The starting design is a 120-residue nanobody set against a largely helical face of its target, a DUF7674 domain-containing protein from Spirosoma.

The target's sequence: MEDVIHKTELLSLLINRLPESREEFMGLPQETSIHVTLHLLSEVTVKLAHQHKHLALERCLLTAEEVLINGDKQVSDAFCTVYMYQLSMLMRHRDADSELIHRLLPYGLRTEYQRQLTAGLS

The nanobody's sequence: EVQLVESGGGVVQPGRSLRLSCAASGFPFNMFSMHWVRQAPGKGLEWIGNIYYFGLAYYNPSLKSLVTISRDDSTNTLYLQMNSLRAEDTAIYYCARGFGFGTIADLDYWGKGTLVTVSS

Modelled complex:
């Protein structure tokens, strides 16, 4: 295993991986909860899709995948309940922005989306 | 301290339009998604729509043609424009802070609400 992402490292990781959105994340205080941080990541994802910034969107989704796969239990649980939940709810609208996000989902995010969609059908 | 104060409610005739305002303070308004929710007498909470910090809005499909949400980050104010009002639009209207999409349970701060009564 390479590095596990803990809650204290999440914000700095996002700032370093996502230069196109660095100012948004730098605007958050260092003591900001991982839930607020992951919520902002979901909104940045939607913004990039809406603005048709395909390369930045792909980078954003790959970074989100890294958080899901390499996060410790606290981080990965919050990721699923905040970030993926927000995107799953949005993708039910099937508008152009949500379809673009859906097409570009990396494998791990796609698998989690499918898990949440099946759970929500009950 | 986060504060949300709705205004613009009152009695209005059917078929008319009304614009509600929500004055926000105590947080960086320009970085947060905002929501409108309403509650008709004897009914549960009904989500009206949201607006992302960058200006994209989504609406409850049943209300989509009747409402418009906007924001003015220079005055920290959220707006709800309602058109062609009907008696069933009588409700307390709340603004709330939260995240892009989610359930009403995910909204962390709420205003006290403003009453809109649609009556002839």
């Amino acid at each position: 295993m390479e590095d596990v992402i803990h809650k204290t490292e999440l914000l700095s990781l996002l700032i370093n991986r996502l230069p196109e959105s660095r100012e948004e994340f730098m605007g958050l205080p260092q003591e900001t909860s991982i839930h607020v941080t992951l919520h902002l990541l979901s909104e940045v994802t939607v913004k990039l899709a809406h603005q048709h910034k395909h390369l930045a969107l792909e980078r954003c989704l790959l970074t989100a995948e890294e958080v899901l796969i390499n996060g410790d239990k606290q981080v990965s649980d919050a990721f699923c309940t905040v970030y993926m939940y927000q995107l799953s709810m949005l993708m039910r609208h099937r508008d152009a922005d949500s379809e673009l996000i859906h097409r570009l989902l990396p494998y791990g995010l796609r698998t989690e989306y499918q898990r949440q969609l099946t759970a929500g059908l009950s | 301290e986060v504060q949300l104060v709705e205004s613009g409610g009152g009695v209005v005739q059917p078929g008319r339009s009304l614009r509600l305002s929500c004055a926000a303070s105590g947080f960086p308004f320009n970085m947060f998604s905002m929501h409108w929710v309403r509650q008709a007498p004897g009914k549960g909470l009904e989500w009206i729509g949201n607006i992302y910090y960058f200006g994209l809005a989504y609406y409850n499909p049943s209300l989509k043609s009747l409402v418009t949400i906007s924001r003015d980050d220079s005055t920290n104010t959220l707006y709800l424009q309602m058109n062609s009002l009907r008696a069933e639009d009588t409700a307390i209207y709340y603004c709330a802070r939260g995240f892009g999409f989610g359930t009403i349970a995910d909204l962390d701060y709420w205003g006290k609400g403003t009453l809109v009564t649609v009556s002839s």

Every structure and every effect on binding described here is predicted by computation, not measured. Numbering runs sequentially along each chain, without an antibody scheme.

The binder gathers around target E43, hydrogen-bonding to it through S33 in CDR1 and the backbone of G100 in CDR3, and pressing on it with Y52 and Y53 of CDR2. Binder F54, L56 and Y58 extend the CDR2 surface, while in CDR3, F99 meets target H39 and F101 lies against target M89, L90 and H93. Each new design is built from, and compared with, the best so far, called the template.

What comes of F32→Y/T103→N? Binder F32, in CDR1, has no lasting target contact, and T103, in CDR3, only grazes target Y85. The design comes out ahead in the prediction and becomes the template. Y32 stays off the target and N103 brushes target Y85 and Q86, while binder Y53 gains contact with target K47, and binder F99 with target E43. The loops may settle differently, but neither replacement can be credited alone.

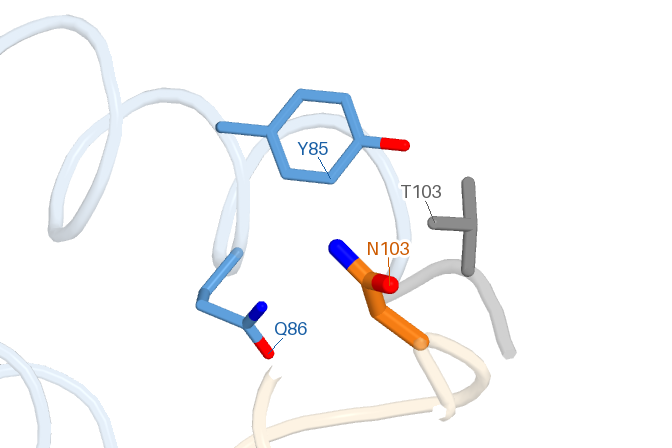
T103→N beside target Y85 and Q86, with the old side chain gray, the new one orange and target residues blue. Only one of the repeated predictions is pictured each time, with dashes for its possible hydrogen bonds; a bond that most other predictions lack is treated as absent in the text.

How does F54→E fare, given that this CDR2 ring rests on target V46, K47 and H50? It is far inferior by the score, and no reliable pose emerges. Glutamate could in principle pair with the lysine, but it probably cannot replace a broad nonpolar surface.

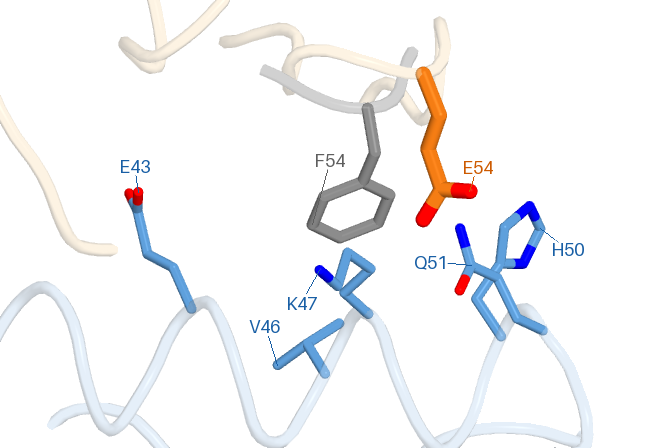
F54→E laid onto the earlier design's pose, with target E43, V46, K47, H50 and Q51.

And what if F54→M offers those same target residues a flexible, nonpolar side chain? This design underperforms badly in silico, with its placement uncertain. Hydrophobic character alone seems insufficient, so the ring's flat, rigid shape may matter.

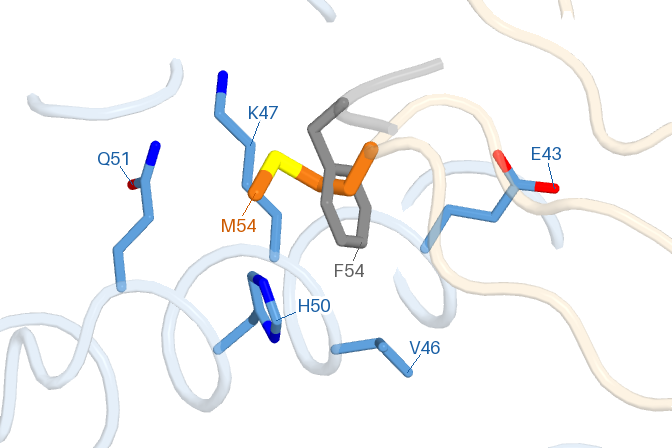
F54→M with target E43, V46, K47, H50 and Q51.

What happens with Y58→D/F99→W/D106→F? In CDR2, Y58 lies against target L90, H93 and D95, hydrogen-bonding to the last. In CDR3, F99 covers target V36, H39 and E43, and D106 also meets that histidine. The design falls far behind in the prediction and has no dependable pose. Removing one ring while adding bulk elsewhere may spoil the fit, though the effects cannot be separated.

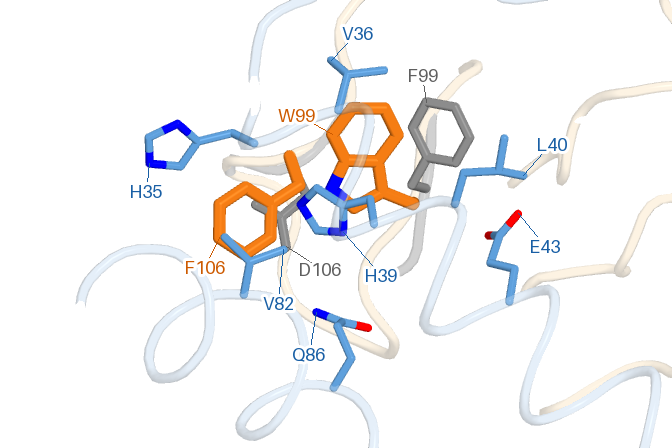
F99→W/D106→F laid onto the earlier design's pose, with target H35, V36, H39, L40, E43, V82 and Q86.

Where does L56→E/Y58→P/F99→I land? Binder L56 leans on target H50, while Y58 and F99 cover the patches around target H93 and H39. The combination is expected to hurt greatly, and its contacts cannot be read with confidence. Two lost rings, a new charge and proline's restriction of the backbone are all plausible causes.

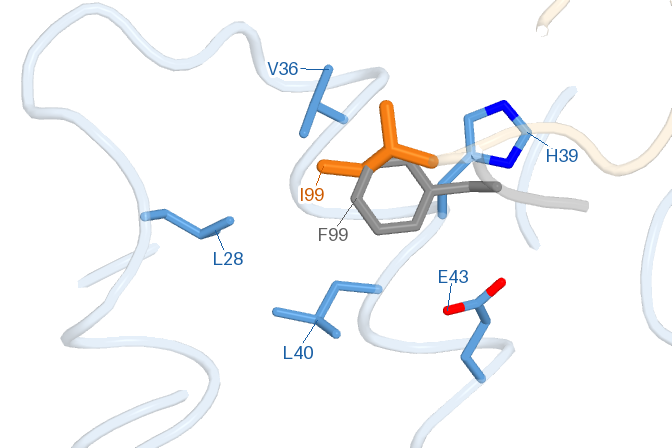
F99→I laid onto the earlier design's pose, with target L28, V36, H39, L40 and E43.

What does a single hydroxyl do, when F54→Y keeps the ring that meets target V46, K47 and H50? The design is far inferior by the score, with no settled pose. Perhaps the hydroxyl lacks room or a hydrogen-bond partner. Taken with glutamate and methionine, this suggests that the site favors both the shape and the nonpolar character of phenylalanine.

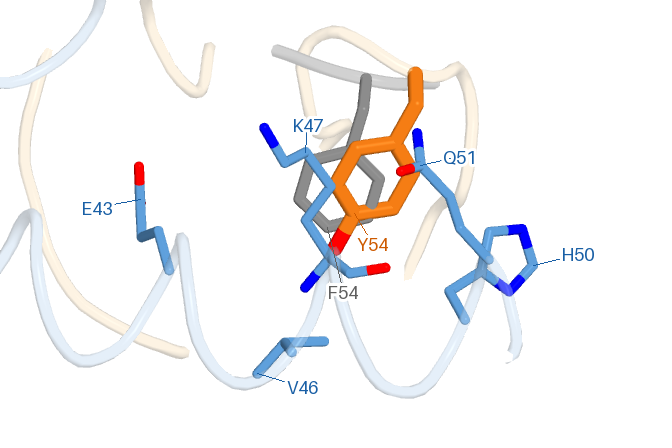
F54→Y laid onto the earlier design's pose, with target E43, V46, K47, H50 and Q51.

How about F99→L/D106→N? Both CDR3 residues touch target H39, and F99 also reaches target V36 and E43. The pair underperforms severely in silico, leaving the binder's position unresolved. Leucine may cover this patch less well, but each replacement of F99 has come with others, so its share is unknown.

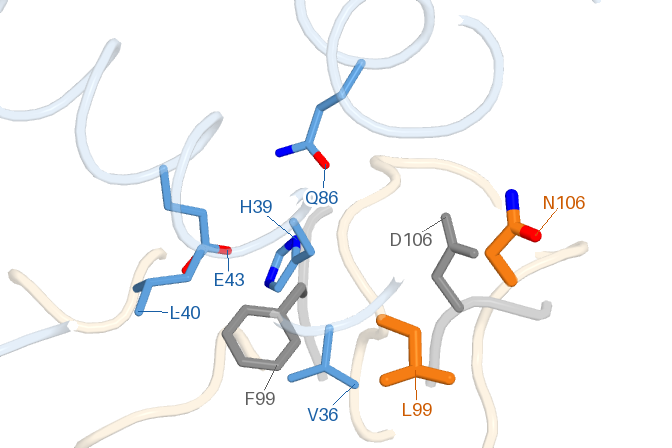
F99→L/D106→N with target V36, H39, L40, E43 and Q86.

What follows from Y52→R, which puts a positive charge where a CDR2 ring presses on target E43 and V46? It comes out far behind in the prediction. There is no trustworthy pose in which to look for a salt bridge. The ring's fit over both target residues probably matters more than an opposite charge near the glutamate.

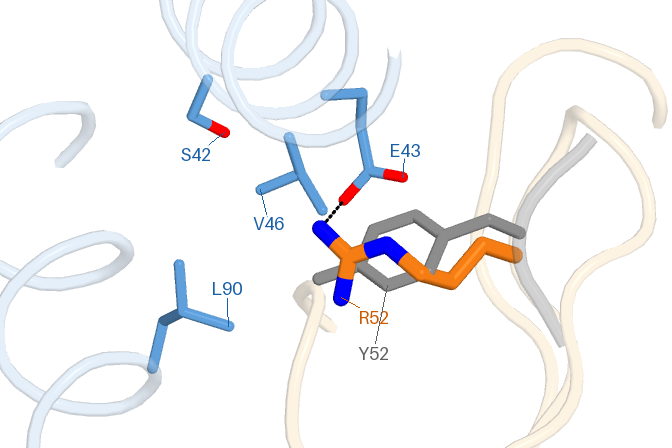
Y52→R with target S42, E43, V46 and L90.

What should we expect of I104→L, at a CDR3 position with no persistent target contact? The design is superior by the score and becomes the template. L104 makes no regular contact either, so the contacts do not explain the gain. An effect on loop shape is possible, since leucine branches farther from the backbone.

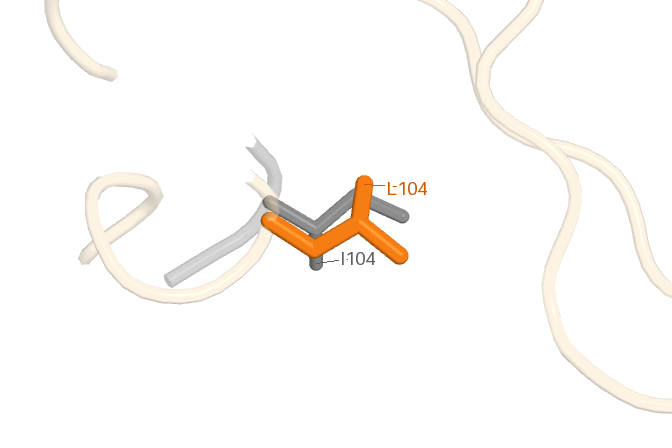
I104→L, with no target residue close enough to be drawn.

And G102→R, at another CDR3 position that stays off the target? This replacement is expected to hurt greatly, and the complex cannot be modelled with confidence. Glycine permits backbone angles that other residues resist, and the loop may need that freedom to position neighboring F101.

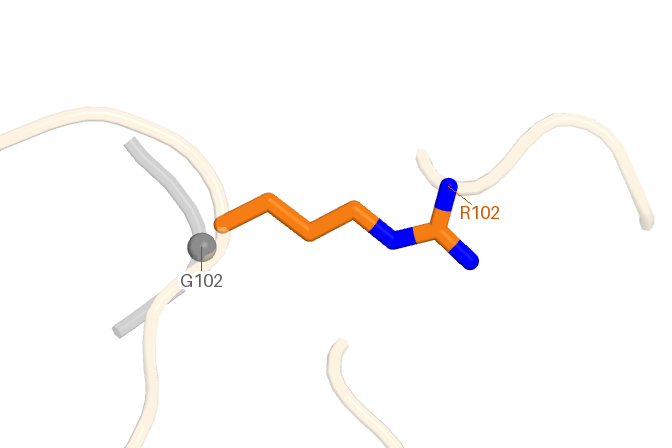
G102→R, with no target residue near enough to appear.

How does L56→N/G100→L compare? Binder L56 touches target H50, and the backbone of G100 hydrogen-bonds to target E43. The design is far inferior by the score and finds no convincing pose. A side chain at position 100 may obstruct the backbone's close approach, although losing the leucine at 56 could also contribute.

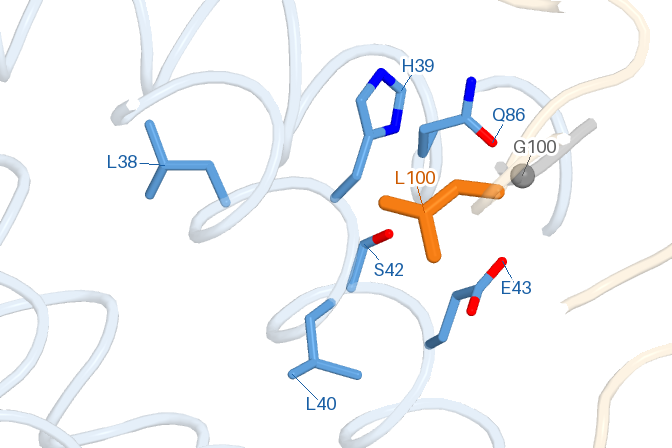
G100→L laid onto the earlier design's pose, with target L38, H39, L40, S42, E43 and Q86.

What does D106→S do? In the current template, this CDR3 aspartate both rests against target H39 and hydrogen-bonds to it. The design falls far behind in the prediction. The shorter serine only skims the histidine, and the lost bond is a plausible cost when nothing else is changed.

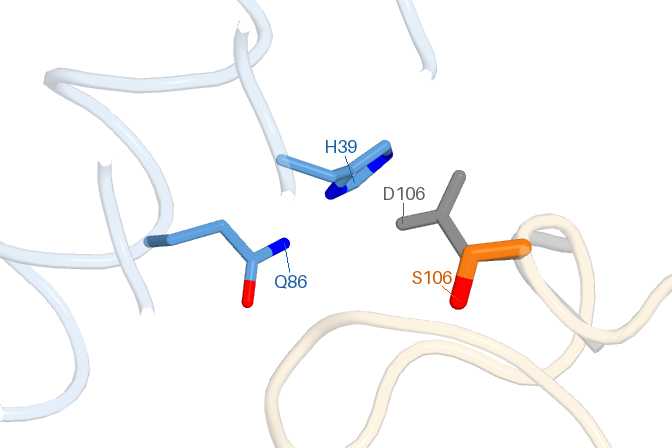
D106→S with target H39 and Q86.

What about M31→K, where a CDR1 methionine lies against target E24? The design is about level in silico, and the template stays. K31 forms no lasting target contact, despite the nearby acid. The flexible lysine may prefer water, and the methionine's contact appears to count for little.

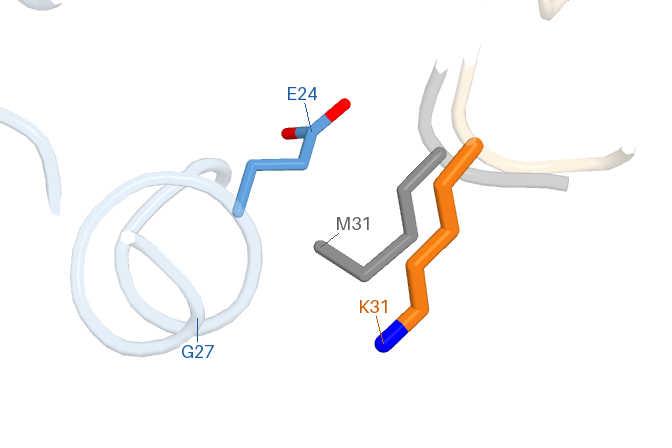
M31→K with target E24 and G27.

What results from Y52→L/L56→K/Y58→N, all in CDR2? Y52 covers target E43 and V46, L56 meets target H50, and Y58 engages target L90, H93 and D95. The design underperforms by a wide margin in silico. K56 keeps the histidine contact and adds salt bridges to target D95 and D97. However, L52 retains only target E43, N58 loses its hold, and binder F101 comes away from target M89 and H93. The lost aromatic packing probably outweighs whatever the charge pairs offer.

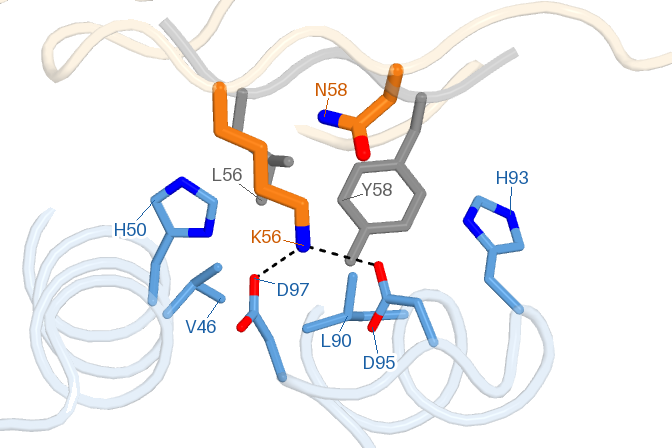
L56→K/Y58→N with target V46, H50, L90, H93, D95 and D97.

How does the combination M31→K/L56→K/D106→S fare? The old residues touch target E24, H50 and H39, respectively, the last with a hydrogen bond. The design comes out ahead in the prediction and becomes the template. K31 has no stable contact and S106 only grazes target H39, but K56 lies on target H50 and forms salt bridges with target D95 and D97, now with the CDR2 rings retained. Since the other two replacements bring no gain singly, K56 is the likeliest source, perhaps offsetting the lost hydrogen bond. It is not tested alone, however, and the effects need not add.

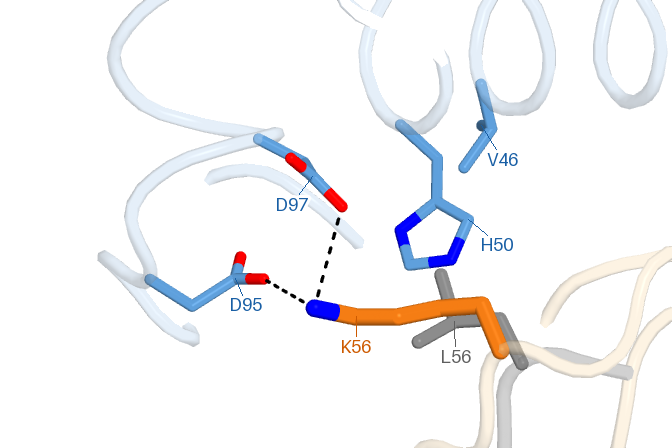
L56→K with target V46, H50, D95 and D97.

What happens when G100→E replaces the CDR3 glycine whose backbone bonds to target E43? The design is far inferior by the score. That bond disappears, and E100 merely brushes target V36 and H39. Binder F99 also loses target E43, and binder F101 loses its backbone hydrogen bond to target Q86. As with leucine here, a side chain probably displaces the loop, and repulsion between the glutamates may add to the cost.

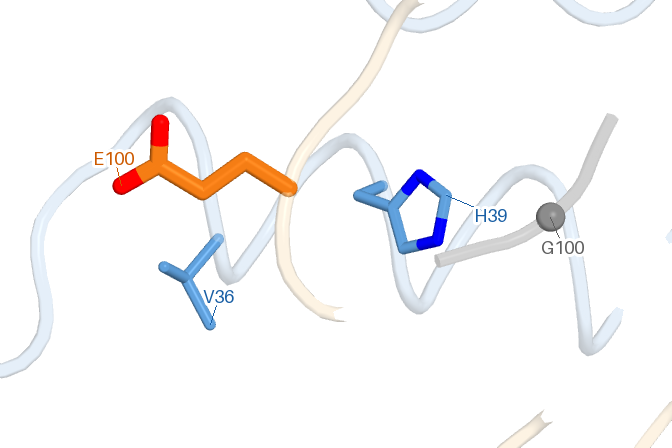
G100→E with target V36 and H39, the old binder laid onto the new pose.

The best design overall carries M31→K/F32→Y/L56→K/T103→N/I104→L/D106→S. It comes out far ahead of the start in the prediction, and its interface is modelled with confidence.

Its sequence: EVQLVESGGGVVQPGRSLRLSCAASGFPFNKYSMHWVRQAPGKGLEWIGNIYYFGKAYYNPSLKSLVTISRDDSTNTLYLQMNSLRAEDTAIYYCARGFGFGNLASLDYWGKGTLVTVSS

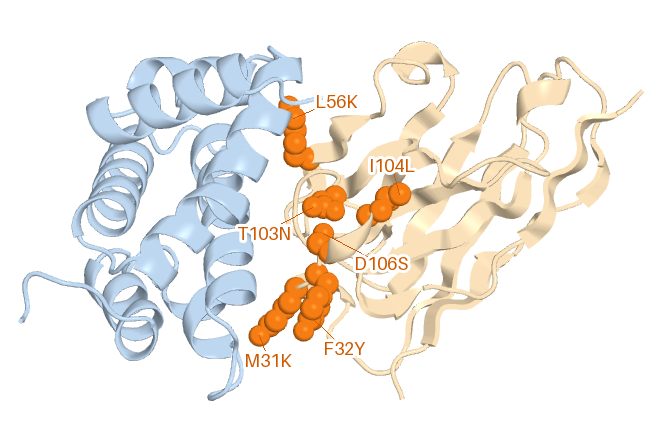
The whole final complex, with the target pale blue, the binder pale orange and the side chains that differ from the start as orange spheres.

For this target, the predictions favor aromatic rings laid across its helices, supported by hydrogen bonds. Binder Y52, Y53 and F54 together cover target E43, V46, K47 and H50, with Y53 also bonding to target E24. Binder Y58 and F101 share the patch around target L90 and H93, and F99 covers target V36, H39 and E43. The case is clearest for phenylalanine at 54 and tyrosine at 52, which are changed singly. Y58 and F99 are changed only in combinations, and Y53 and F101 are judged from contacts alone.

The predictions also favor keeping binder S33 and G100 within hydrogen-bonding reach of target E43, and glycine at 102. Lysine at 56 appears to suit target D95 and D97, while leucine at 104 and the Y32/N103 pair are expected to help with little direct contact. What they disfavor is trading interface rings for charges, making even conservative changes at 54, adding side chains at 100 or 102, and giving up the bond from binder D106 to target H39 without a compensating change.